# Nanobody variants against bacterial ribonuclease 3

Target, bacterial ribonuclease 3: MPGKNRALLHMLSQLRIKMGDIEHISIALTHPSYYVDDRVKARLNQRLEFLGDAVIDLTISEYLFRHYPEADEGTLTILKSNIVSKTKLARCGRKIGLEGTIRVGKSVRSKGGINDRIIAQIFESLTGAIFLSYGLGKASDYVLYSLKDEIAQVRNKCLAELEPRGTLQMLVERKYGEKPKYITVKTDDNMFISEVFVADRCMGKARGNSKKEAEKLAAKGALTKLSYEGL

Starting nanobody (VHH), numbered sequentially along the chain: ELQLVESGGGLVQAGGSLTVSCAASGFTLLPFAIGWSRQAPGKERELVAAIIIRVIINYADTVKGRFTISRDNAKNTLYLQMNSLKPEDTAMYYCAKLDLAKGILFDYWGQGTQVTVSG

Here is the predicted structure of the unmutated complex.
């Protein structure tokens, strides 16, 4: 195989591709278990992971800061955790096909192969390599593109789905200086109907099997209605 | 199994434009470096454009500013838009998959598509 790699390297040089940039990417895609006798490269992979974790965190934090100017730091932290958890990074890595390009050593192969931890680690190390070779702008573009579905999911429903009452309260307090008011009644069929009022207007009404459920669903409706009003 | 199928070649006048495409099957293009090479009669194959990582694109000096590489992930297809074509661009055009982790070109080459620039 060495002779075929020489032809590839020659062709890459015609594009003025720096071999150091290719080496960083190669090391990033190679789990430390592969480098039985090369502790320097194994350590560099782990250091790239450390660097990549910081780049991912910065990129997503900046994105959320800019796109959710009304959110406080607690809300931003919740949104970030739903984008960049180890589980989400592994899922993202599988979706972009990283598993098919990752190299691992015999110890990993004998223990059932590439798992979610390895995929997440390699996503981070690859991000670190892109940062070193091409700068923050390219690394941030790569991160945002790779996590676009996770970002879209958070934007569309995550916080409103997870904490609709709390989300509505924060929004209403910021916009109107008052809290939303809930009026919840039990019906003859042992269901609950809740109406939530914002600035003396009914903004949501829902039916549920419990007082909590009815109020949660009413708050979701209010958030949707406020969204249509340009919030 | 793994396939790369090039298409869209043809005869075009100098100064004209043409788009060639490469459809991949049996694997996803997304995580790999992938590019276009060409070989003119009596000349060595040269790499003219590559996507190294999704957002990192390199061109040979001879085509820079005239050629644009892109891909459509939903169709698993790579494109090369060629503008301001010159007779020197006449060649068989191939797409190729590069495994950057192993530092090798996969031996799997497509059949190629002929681009002929007259005038």
């Amino acid at each position: 195989m060495p002779g075929k790699n020489r032809a590839l390297l020659h062709m890459l040089s015609q594009l003025r591709i720096k071999m150091g940039d290719i080496e960083h990417i190669s090391i990033a895609l190679t789990h430390p278990s592969y480098y039985v006798d090369d502790r320097v490269k194994a350590r560099l992979n782990q250091r790239l992971e450390f660097l990549g974790d910081a780049v991912i965190d910065l990129t997503i934090s900046e994105y959320l800061f800019r796109h959710y100017p009304e959110a406080d730091e607690g809300t931003l932290t919740i949104l970030k955790s739903n984008i960049v958890s180890k589980t989400k990074l592994a899922r993202c890595g599988r979706k972009i096909g990283l598993e098919g390009t990752i190299r691992v050593g015999k110890s990993v192969r004998s223990k059932g192969g590439i798992n979610d931890r390895i995929i997440a680690q390699i996503f981070e190390s690859l991000t670190g390599a892109i940062f070193l070779s091409y700068g923050l702008g390219k690394a941030s573009d790569y991160v945002l593109y790779s996590l676009k579905d996770e970002i879209a999911q958070v934007r569309n429903k995550c916080l409103a789905e997870l904490e609709p009452r709390g989300t509505l309260q924060m929004l209403v307090e910021r916009k109107y200086g008052e809290k939303p008011k809930y009026i919840t009644v039990k019906t003859d069929d042992n269901m609950f109907i809740s109406e939530v009022f914002v600035a003396d207007r009914c903004m949501g009404k829902a039916r549920g099997n419990s007082k909590k459920e009815a109020e949660k669903l009413a708050a979701k409706g209010a958030l949707t209605k406020l969204s249509y009003e340009g919030l | 199994e793994l396939q790369l199928v090039e298409s869209g070649g043809g005869l075009v006048q100098a100064g004209g434009s043409l788009t060639v495409s490469c459809a991949a099957s049996g694997f996803t293009l997304l995580p790999f470096a992938i590019g276009w090479s060409r070989q003119a009669p009596g000349k060595e194959r040269e790499l003219v454009a590559a996507i190294i990582i999704r957002v990192i694109i390199n061109y040979a000096d001879t085509v820079k500013g005239r050629f644009t590489i892109s891909r459509d992930n939903a169709k698993n297809t790579l494109y090369l838009q060629m503008n301001s074509l010159k007779p020197e661009d006449t060649a068989m055009y191939y797409c190729a998959k590069l495994d950057l982790a192993k530092g090798i070109l996969f031996d799997y080459w497509g059949q190629g598509t002929q681009v002929t620039v007259s005038g």

Every structure, and every gain, loss or lack of change described here, was estimated by computation rather than measured.

## Leu30Val

The first step shortened the binder's CDR1 residue Leu30, which rested against target Ile96, to valine. The swap was predicted to be tolerated without benefit, and the starting design remained the current lead. Valine still reached Ile96, suggesting that either aliphatic side chain could serve here, although binder Arg45 and Leu100 lost touch with target Met11 and Ile22, respectively.

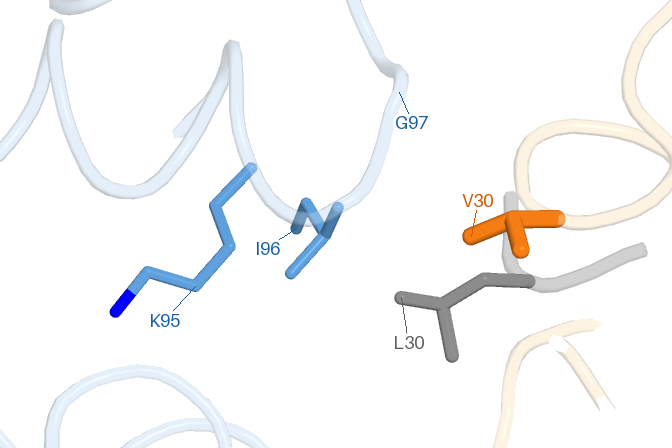
Leu30Val, with the old side chain in gray, the new one in orange, and target Lys95, Ile96 and Gly97 in blue. These views use one predicted model apiece and draw its polar contacts as dashes; the description keeps to bonds found in a majority of the models.

## Ile52Leu and Ile104Leu

Two binder isoleucines became leucine: Ile52 in CDR2, which lay against target Ile17, and Ile104 in CDR3, which grazed target Asn5. The modelled interface deteriorated sharply, and the pair was dropped. No reliable binding pose emerged. Since leucine keeps the size and hydrophobicity of isoleucine, branching probably mattered at one or both positions.

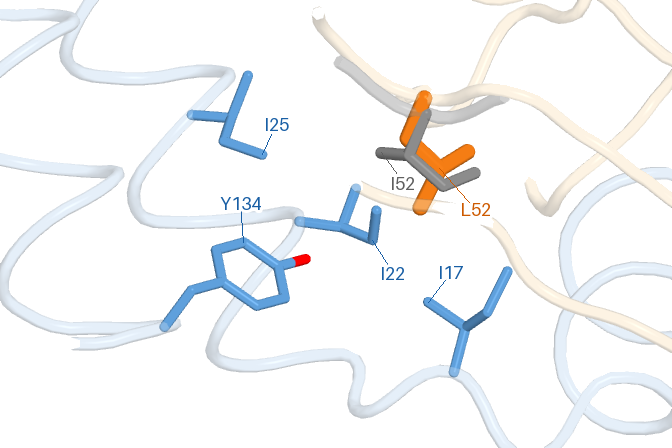
Ile52Leu overlaid on the earlier pose, with target Ile17, Ile22, Ile25 and Tyr134.

## Ala50Met and Val55Tyr

This step enlarged two CDR2 residues. Ala50 only brushed target Leu15, whereas Val55 contacted target Asp141 and Tyr142 and made a backbone hydrogen bond to target Lys138. The combination was predicted to be severely damaging and was not kept. The variant could not be placed with confidence; crowding by either larger side chain was a possible cause.

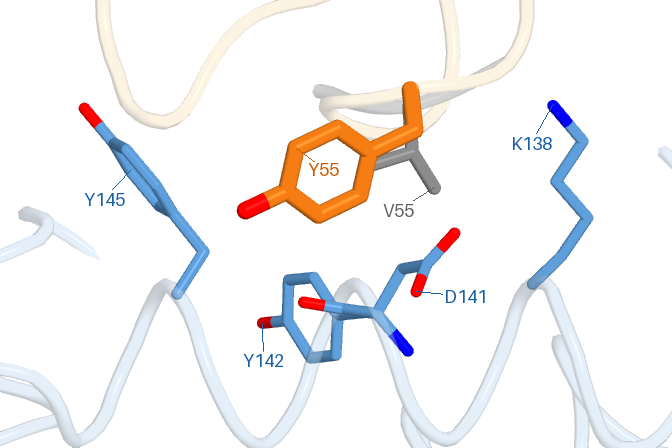
Val55Tyr overlaid on the earlier pose, with target Lys138, Asp141, Tyr142 and Tyr145.

## Pro31Ala

Alanine replaced CDR1 Pro31, which sat against target Gly97 and Thr101. The modelled interface deteriorated, leaving the current lead unchanged. The new pose was uncertain. Proline offers a nonpolar ring and restricts the backbone, so its removal may have cost both packing and loop rigidity.

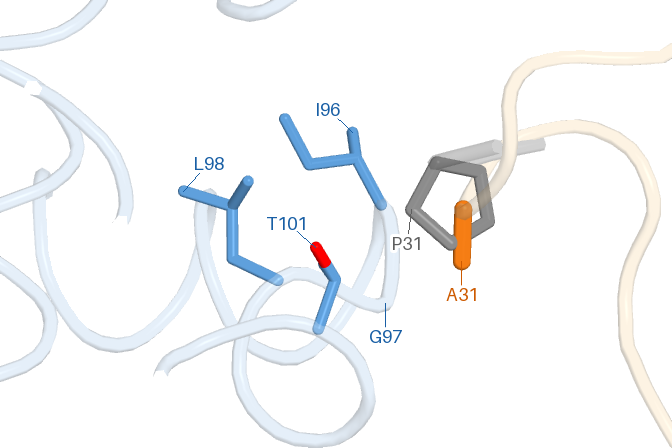
Pro31Ala superimposed on the earlier pose, near target Gly97 and Thr101.

## Gly103Ser and Asp107Tyr

Both swaps fell in CDR3, where Gly103 had no consistent target contact and Asp107 formed a salt bridge with target Lys4. Together they were predicted to be highly damaging, and neither was retained. No dependable pose was obtained. Neutral tyrosine cannot keep the charge pair, and serine may have constrained the loop, but these effects were not separated.

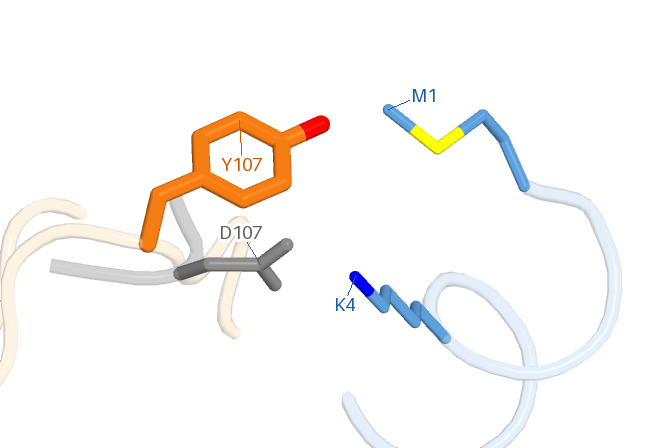
Asp107Tyr overlaid on the earlier pose, with target Met1 and Lys4.

## Phe32Leu

In CDR1, Phe32, which leaned on target Thr101, was exchanged for leucine. The modelled interface improved, and this variant became the current lead. Leu32 kept the Thr101 contact, while binder Leu30 left target Ile96 and binder Pro31 left target Gly97 and Thr101. These losses did not explain the gain, though a smaller side chain may have let the loop settle more comfortably.

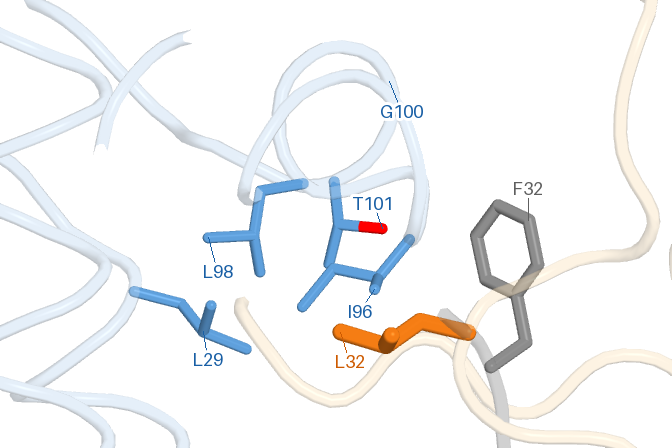
Phe32Leu among target Leu29, Ile96, Leu98 and Thr101.

## Ile53Val and Asn58Phe

Valine replaced CDR2 Ile53, which nestled among target Ile25, Leu126, Ile130 and Tyr142. Phenylalanine replaced binder Asn58, which touched target Leu15 and Ile17 and hydrogen-bonded to the Leu15 backbone. A steep deterioration of the modelled interface followed, and the current lead stood. With no trustworthy pose, the cause remained open: valine may have underfilled the hydrophobic pocket, and a phenyl ring cannot supply an amide's hydrogen bond.

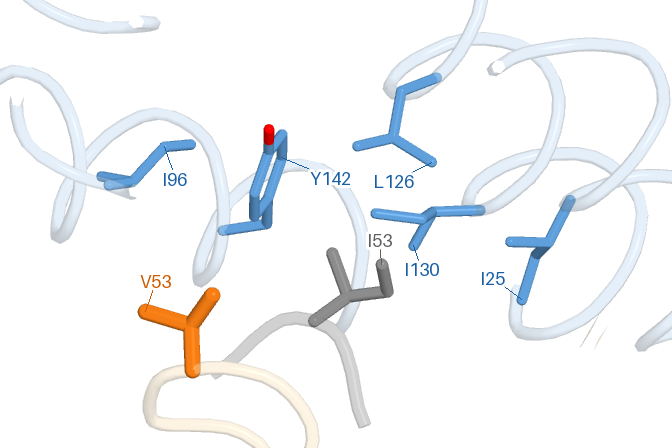
Ile53Val superimposed on the earlier pose, with target Ile25, Leu126, Ile130 and Tyr142.

## Ala101Ser

This swap added a hydroxyl to CDR3 Ala101, which lay against target Arg103 and made backbone hydrogen bonds to it and to target Ser26. The change was predicted to be neutral, so alanine stayed. Serine preserved those interactions, touched target Leu29 and hydrogen-bonded to the backbone of target Thr101. The extra bond may only have repaid the cost of stripping water from the hydroxyl.

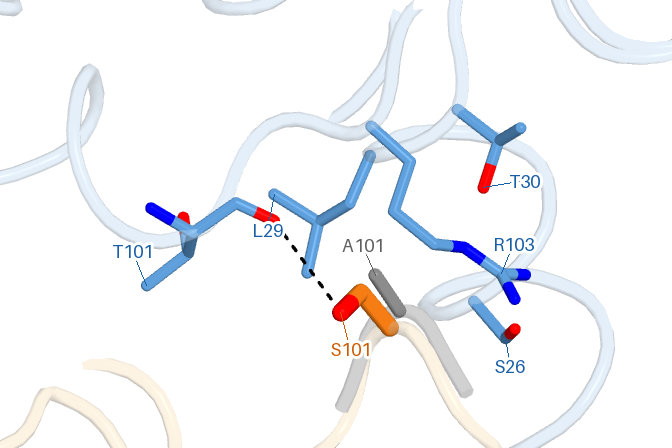
Ala101Ser beside target Ser26, Leu29, Thr101 and Arg103.

## Tyr59Trp

Tryptophan took the place of CDR2 Tyr59, which made only glancing contact with target Gln14 and Leu15. The modelled interface deteriorated markedly, and the swap was discarded. The complex had no well-defined arrangement. Tyrosine's sparse contacts did not account for so large an effect; perhaps the bigger ring disturbed neighbouring binder residues.

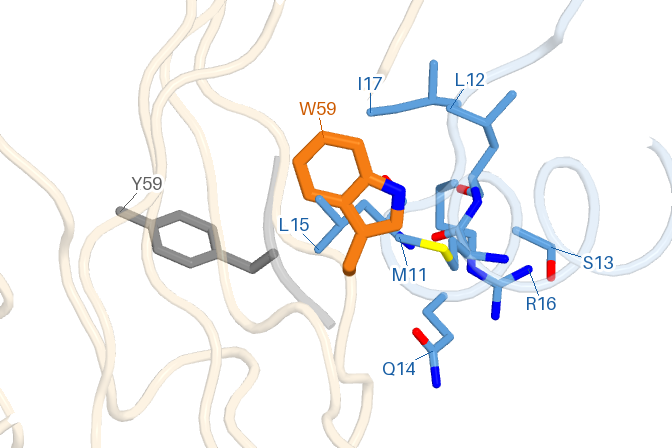
Tyr59Trp overlaid on the earlier pose, along target residues Met11 to Ile17.

## Ile56Trp and Ala101Lys

CDR2 Ile56, which rested on target Tyr134, became tryptophan, and CDR3 Ala101, held by backbone hydrogen bonds to target Ser26 and Arg103, became lysine. The pair was predicted to be very damaging and was set aside. No convincing pose was found. Either side chain may have been too large, and lysine would also bring positive charge near target Arg103.

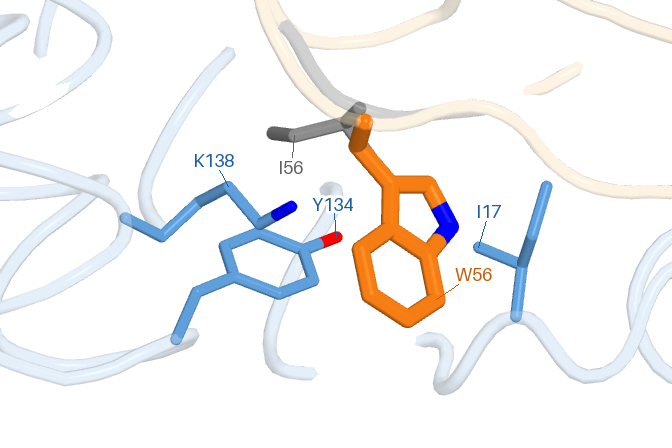
Ile56Trp superimposed on the earlier pose, with target Ile17, Tyr134 and Lys138.

## Leu29Phe and Asn58Pro

Phenylalanine replaced CDR1 Leu29, which skimmed target residues Arg94 to Gly97, and proline replaced CDR2 Asn58, the partner of target Leu15 and Ile17. The modelled interface deteriorated greatly, so the current lead was kept. The binder's placement was unresolved. Proline could have removed the hydrogen bond to Leu15 and distorted the binder's backbone, although the phenylalanine may also have contributed.

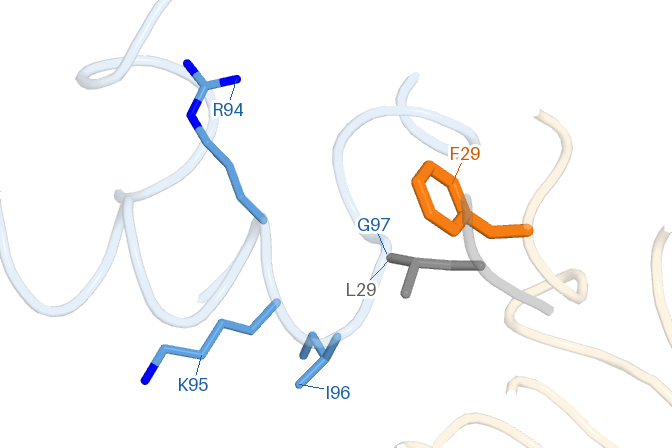
Leu29Phe overlaid on the earlier pose, along target residues Arg94 to Gly97.

## Tyr59Leu and Leu105Phe

This step removed a ring from CDR2 Tyr59, at the fringe of target Gln14 and Leu15, and added one at CDR3 Leu105, which contacted target Leu8, Met11 and Leu12. It was predicted to be strongly damaging and was not carried forward. New contacts could not be assigned reliably. Both variants lacking Tyr59 had fared poorly, hinting at a structural role for it, but Phe105 might also have crowded the target helix.

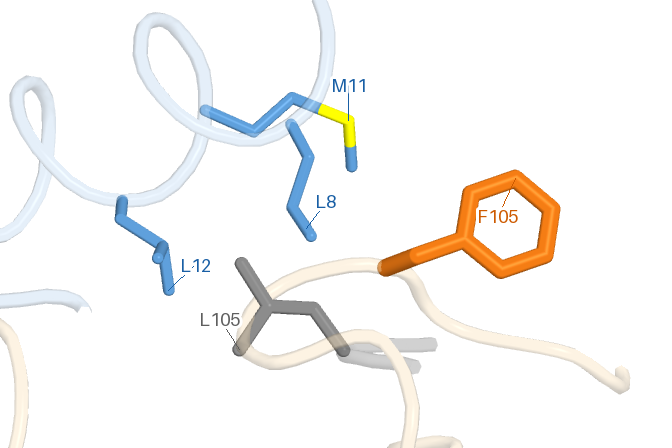
Leu105Phe superimposed on the earlier pose, with target Leu8, Met11 and Leu12.

## Ile53Met and Ile56Trp

Within CDR2, methionine replaced Ile53 in the pocket of target Ile25, Leu126, Ile130 and Tyr142, and tryptophan replaced Ile56 beside target Tyr134. The modelled interface deteriorated severely, and both isoleucines stayed. No credible pose resulted. Trp56 was common to two poor variants, which cast suspicion on its bulk, but it was never tested alone, and flexible methionine may have fitted the pocket less well.

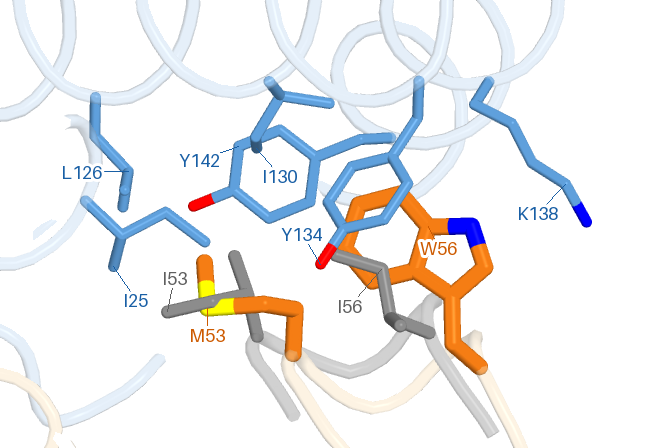
Ile53Met and Ile56Trp with target Ile25, Leu126, Ile130, Tyr134 and Tyr142.

## Arg54Phe and Leu105Ser

CDR2 Arg54, which in the current lead lay against target Ile96, became phenylalanine. CDR3 Leu105, seated on target Leu8, Met11 and Leu12, became serine. The pair was predicted to be highly advantageous, and the variant took over as the current lead.

Phe54 engaged target Ile96, Tyr142 and Tyr145, whereas Ser105 scarcely reached target Leu8. Binder Val55 and Ile104 gained contacts with target Asp141 and Met19, respectively, and binder Ile53 lost target Ile25. An uncharged ring plausibly suited the tyrosine-lined patch well enough to outweigh the lost leucine packing, although neither swap was isolated.

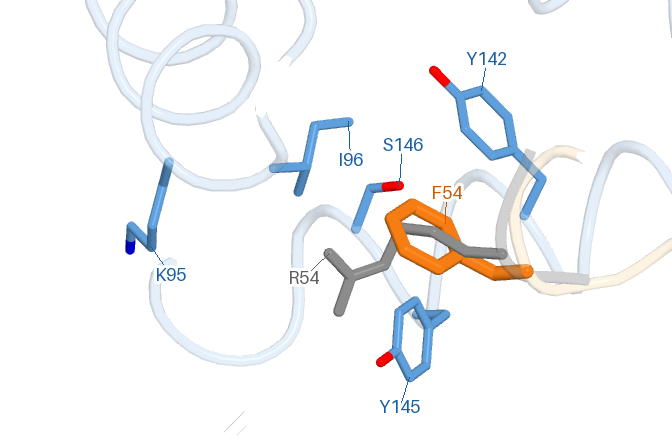
Arg54Phe beside target Ile96, Tyr142 and Tyr145.

## Ile52Val and Ile56Leu

Two CDR2 isoleucines were varied: Ile52, now only lightly touching target Ile17, Ile22 and Ile25, and Ile56, on target Tyr134. The modelled interface deteriorated substantially, and the swaps were rejected. Val52 grazed target Ile17 and Tyr134, Leu56 contacted target Tyr134 and Lys138, and binder Ile53 regained target Ile25. These contacts did not explain the decline. Every variant altering either isoleucine had done badly, consistent with a preference for that shape, but all carried two swaps.

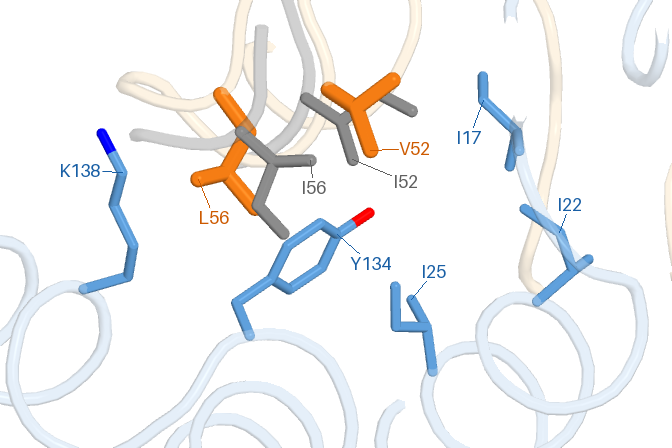
Ile56Leu and Ile52Val with target Ile17, Ile22, Ile25, Tyr134 and Lys138.

## Gly103Ile and Ser105Leu

In CDR3, isoleucine replaced Gly103, which just reached target Ser26, and leucine returned in place of Ser105, which brushed target Leu8. The modelled interface improved, making this variant the current lead.

Ile103 spread across target Met19, Ile22, Glu23 and Ser26, and Leu105 met target Leu8 and Met11. Binder Ile53 recovered target Ile25. In exchange, binder Leu32 and Ile104 lost target Leu98 and Leu12, respectively, and binder Leu100 lost a backbone hydrogen bond to target Ser26. Covering more nonpolar helix surface probably outweighed these losses, with each swap's share unknown.

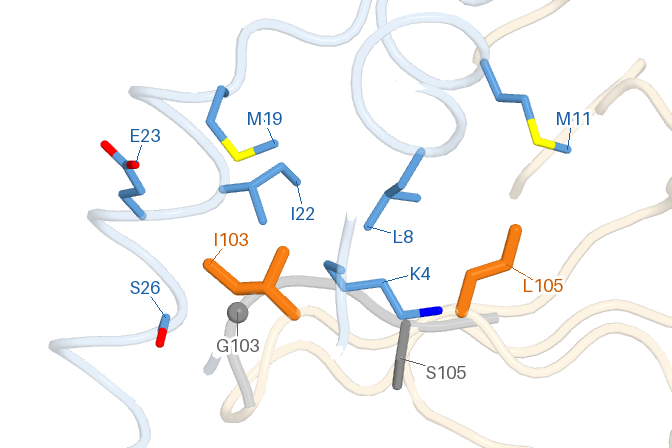
Gly103Ile and Ser105Leu with target Leu8, Met11, Met19, Ile22, Glu23 and Ser26.

## Leu29Val and Ala101Phe

CDR1 Leu29, at the edge of target residues Arg94 to Gly97, was shortened to valine. CDR3 Ala101, with its backbone hydrogen bonds to target Ser26 and Arg103, was enlarged to phenylalanine. The combination was predicted to be damaging and was not adopted.

Val29 had no stable target contact. Phe101 kept both bonds and lay against target Ser26, Leu29, Thr101 and Arg103, but binder Leu100 lost target Leu29, and binder Ile103 lost target Ile22 and Glu23. The ring may have gained contacts by displacing its neighbours, although valine could share the blame.

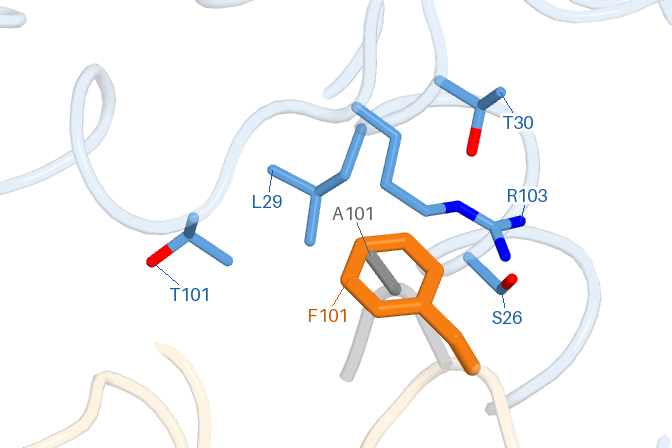
Ala101Phe among target Ser26, Leu29, Thr101 and Arg103.

## Final design and predicted preferences

The best design overall carried Phe32Leu, Arg54Phe and Gly103Ile, with leucine back at position 105. Its interface was modelled with confidence and was greatly improved over that of the starting design.

Final sequence: ELQLVESGGGLVQAGGSLTVSCAASGFTLLPLAIGWSRQAPGKERELVAAIIIFVIINYADTVKGRFTISRDNAKNTLYLQMNSLKPEDTAMYYCAKLDLAKIILFDYWGQGTQVTVSG

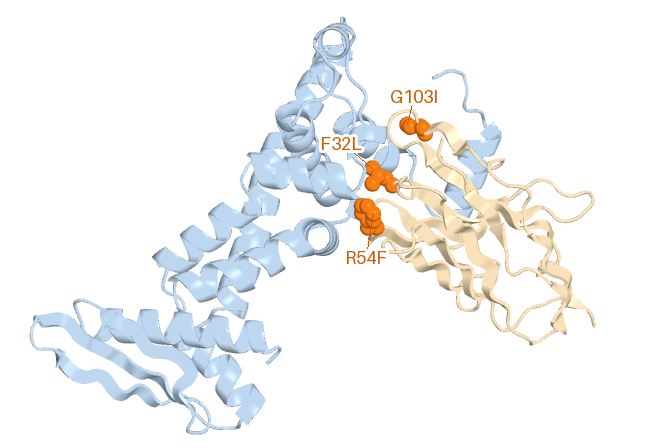
The final complex, with the target in pale blue, the binder in pale orange, and side chains differing from the start as orange spheres.

The predictions favored a largely hydrophobic binding surface carried by CDR2 and CDR3. In CDR2, this meant Ile53 in the pocket of target Ile25, Leu126, Ile130 and Tyr142, an aromatic ring at 54 against target Ile96, Tyr142 and Tyr145, and β-branched residues at 52, 55 and 56. In CDR3, it meant aliphatic side chains at 100, 103 and 105 along the target's N-terminal helices, with a small residue at 101. In CDR1, leucine was preferred to phenylalanine at 32.

Polar contacts completed the modelled site: binder Asn58 bonded to the backbone of target Leu15, and framework Asp61 and Asn73 paired with target Arg16 and Tyr145, respectively. Framework Leu47 covered target Met11 and Leu15.

Single swaps argued against alanine at binder position 31 and tryptophan at 59. Less directly, paired swaps argued against bulky residues at 55, 56 and 101, against replacing Asn58, and against even conservative changes to Ile52, Ile53 and Ile56.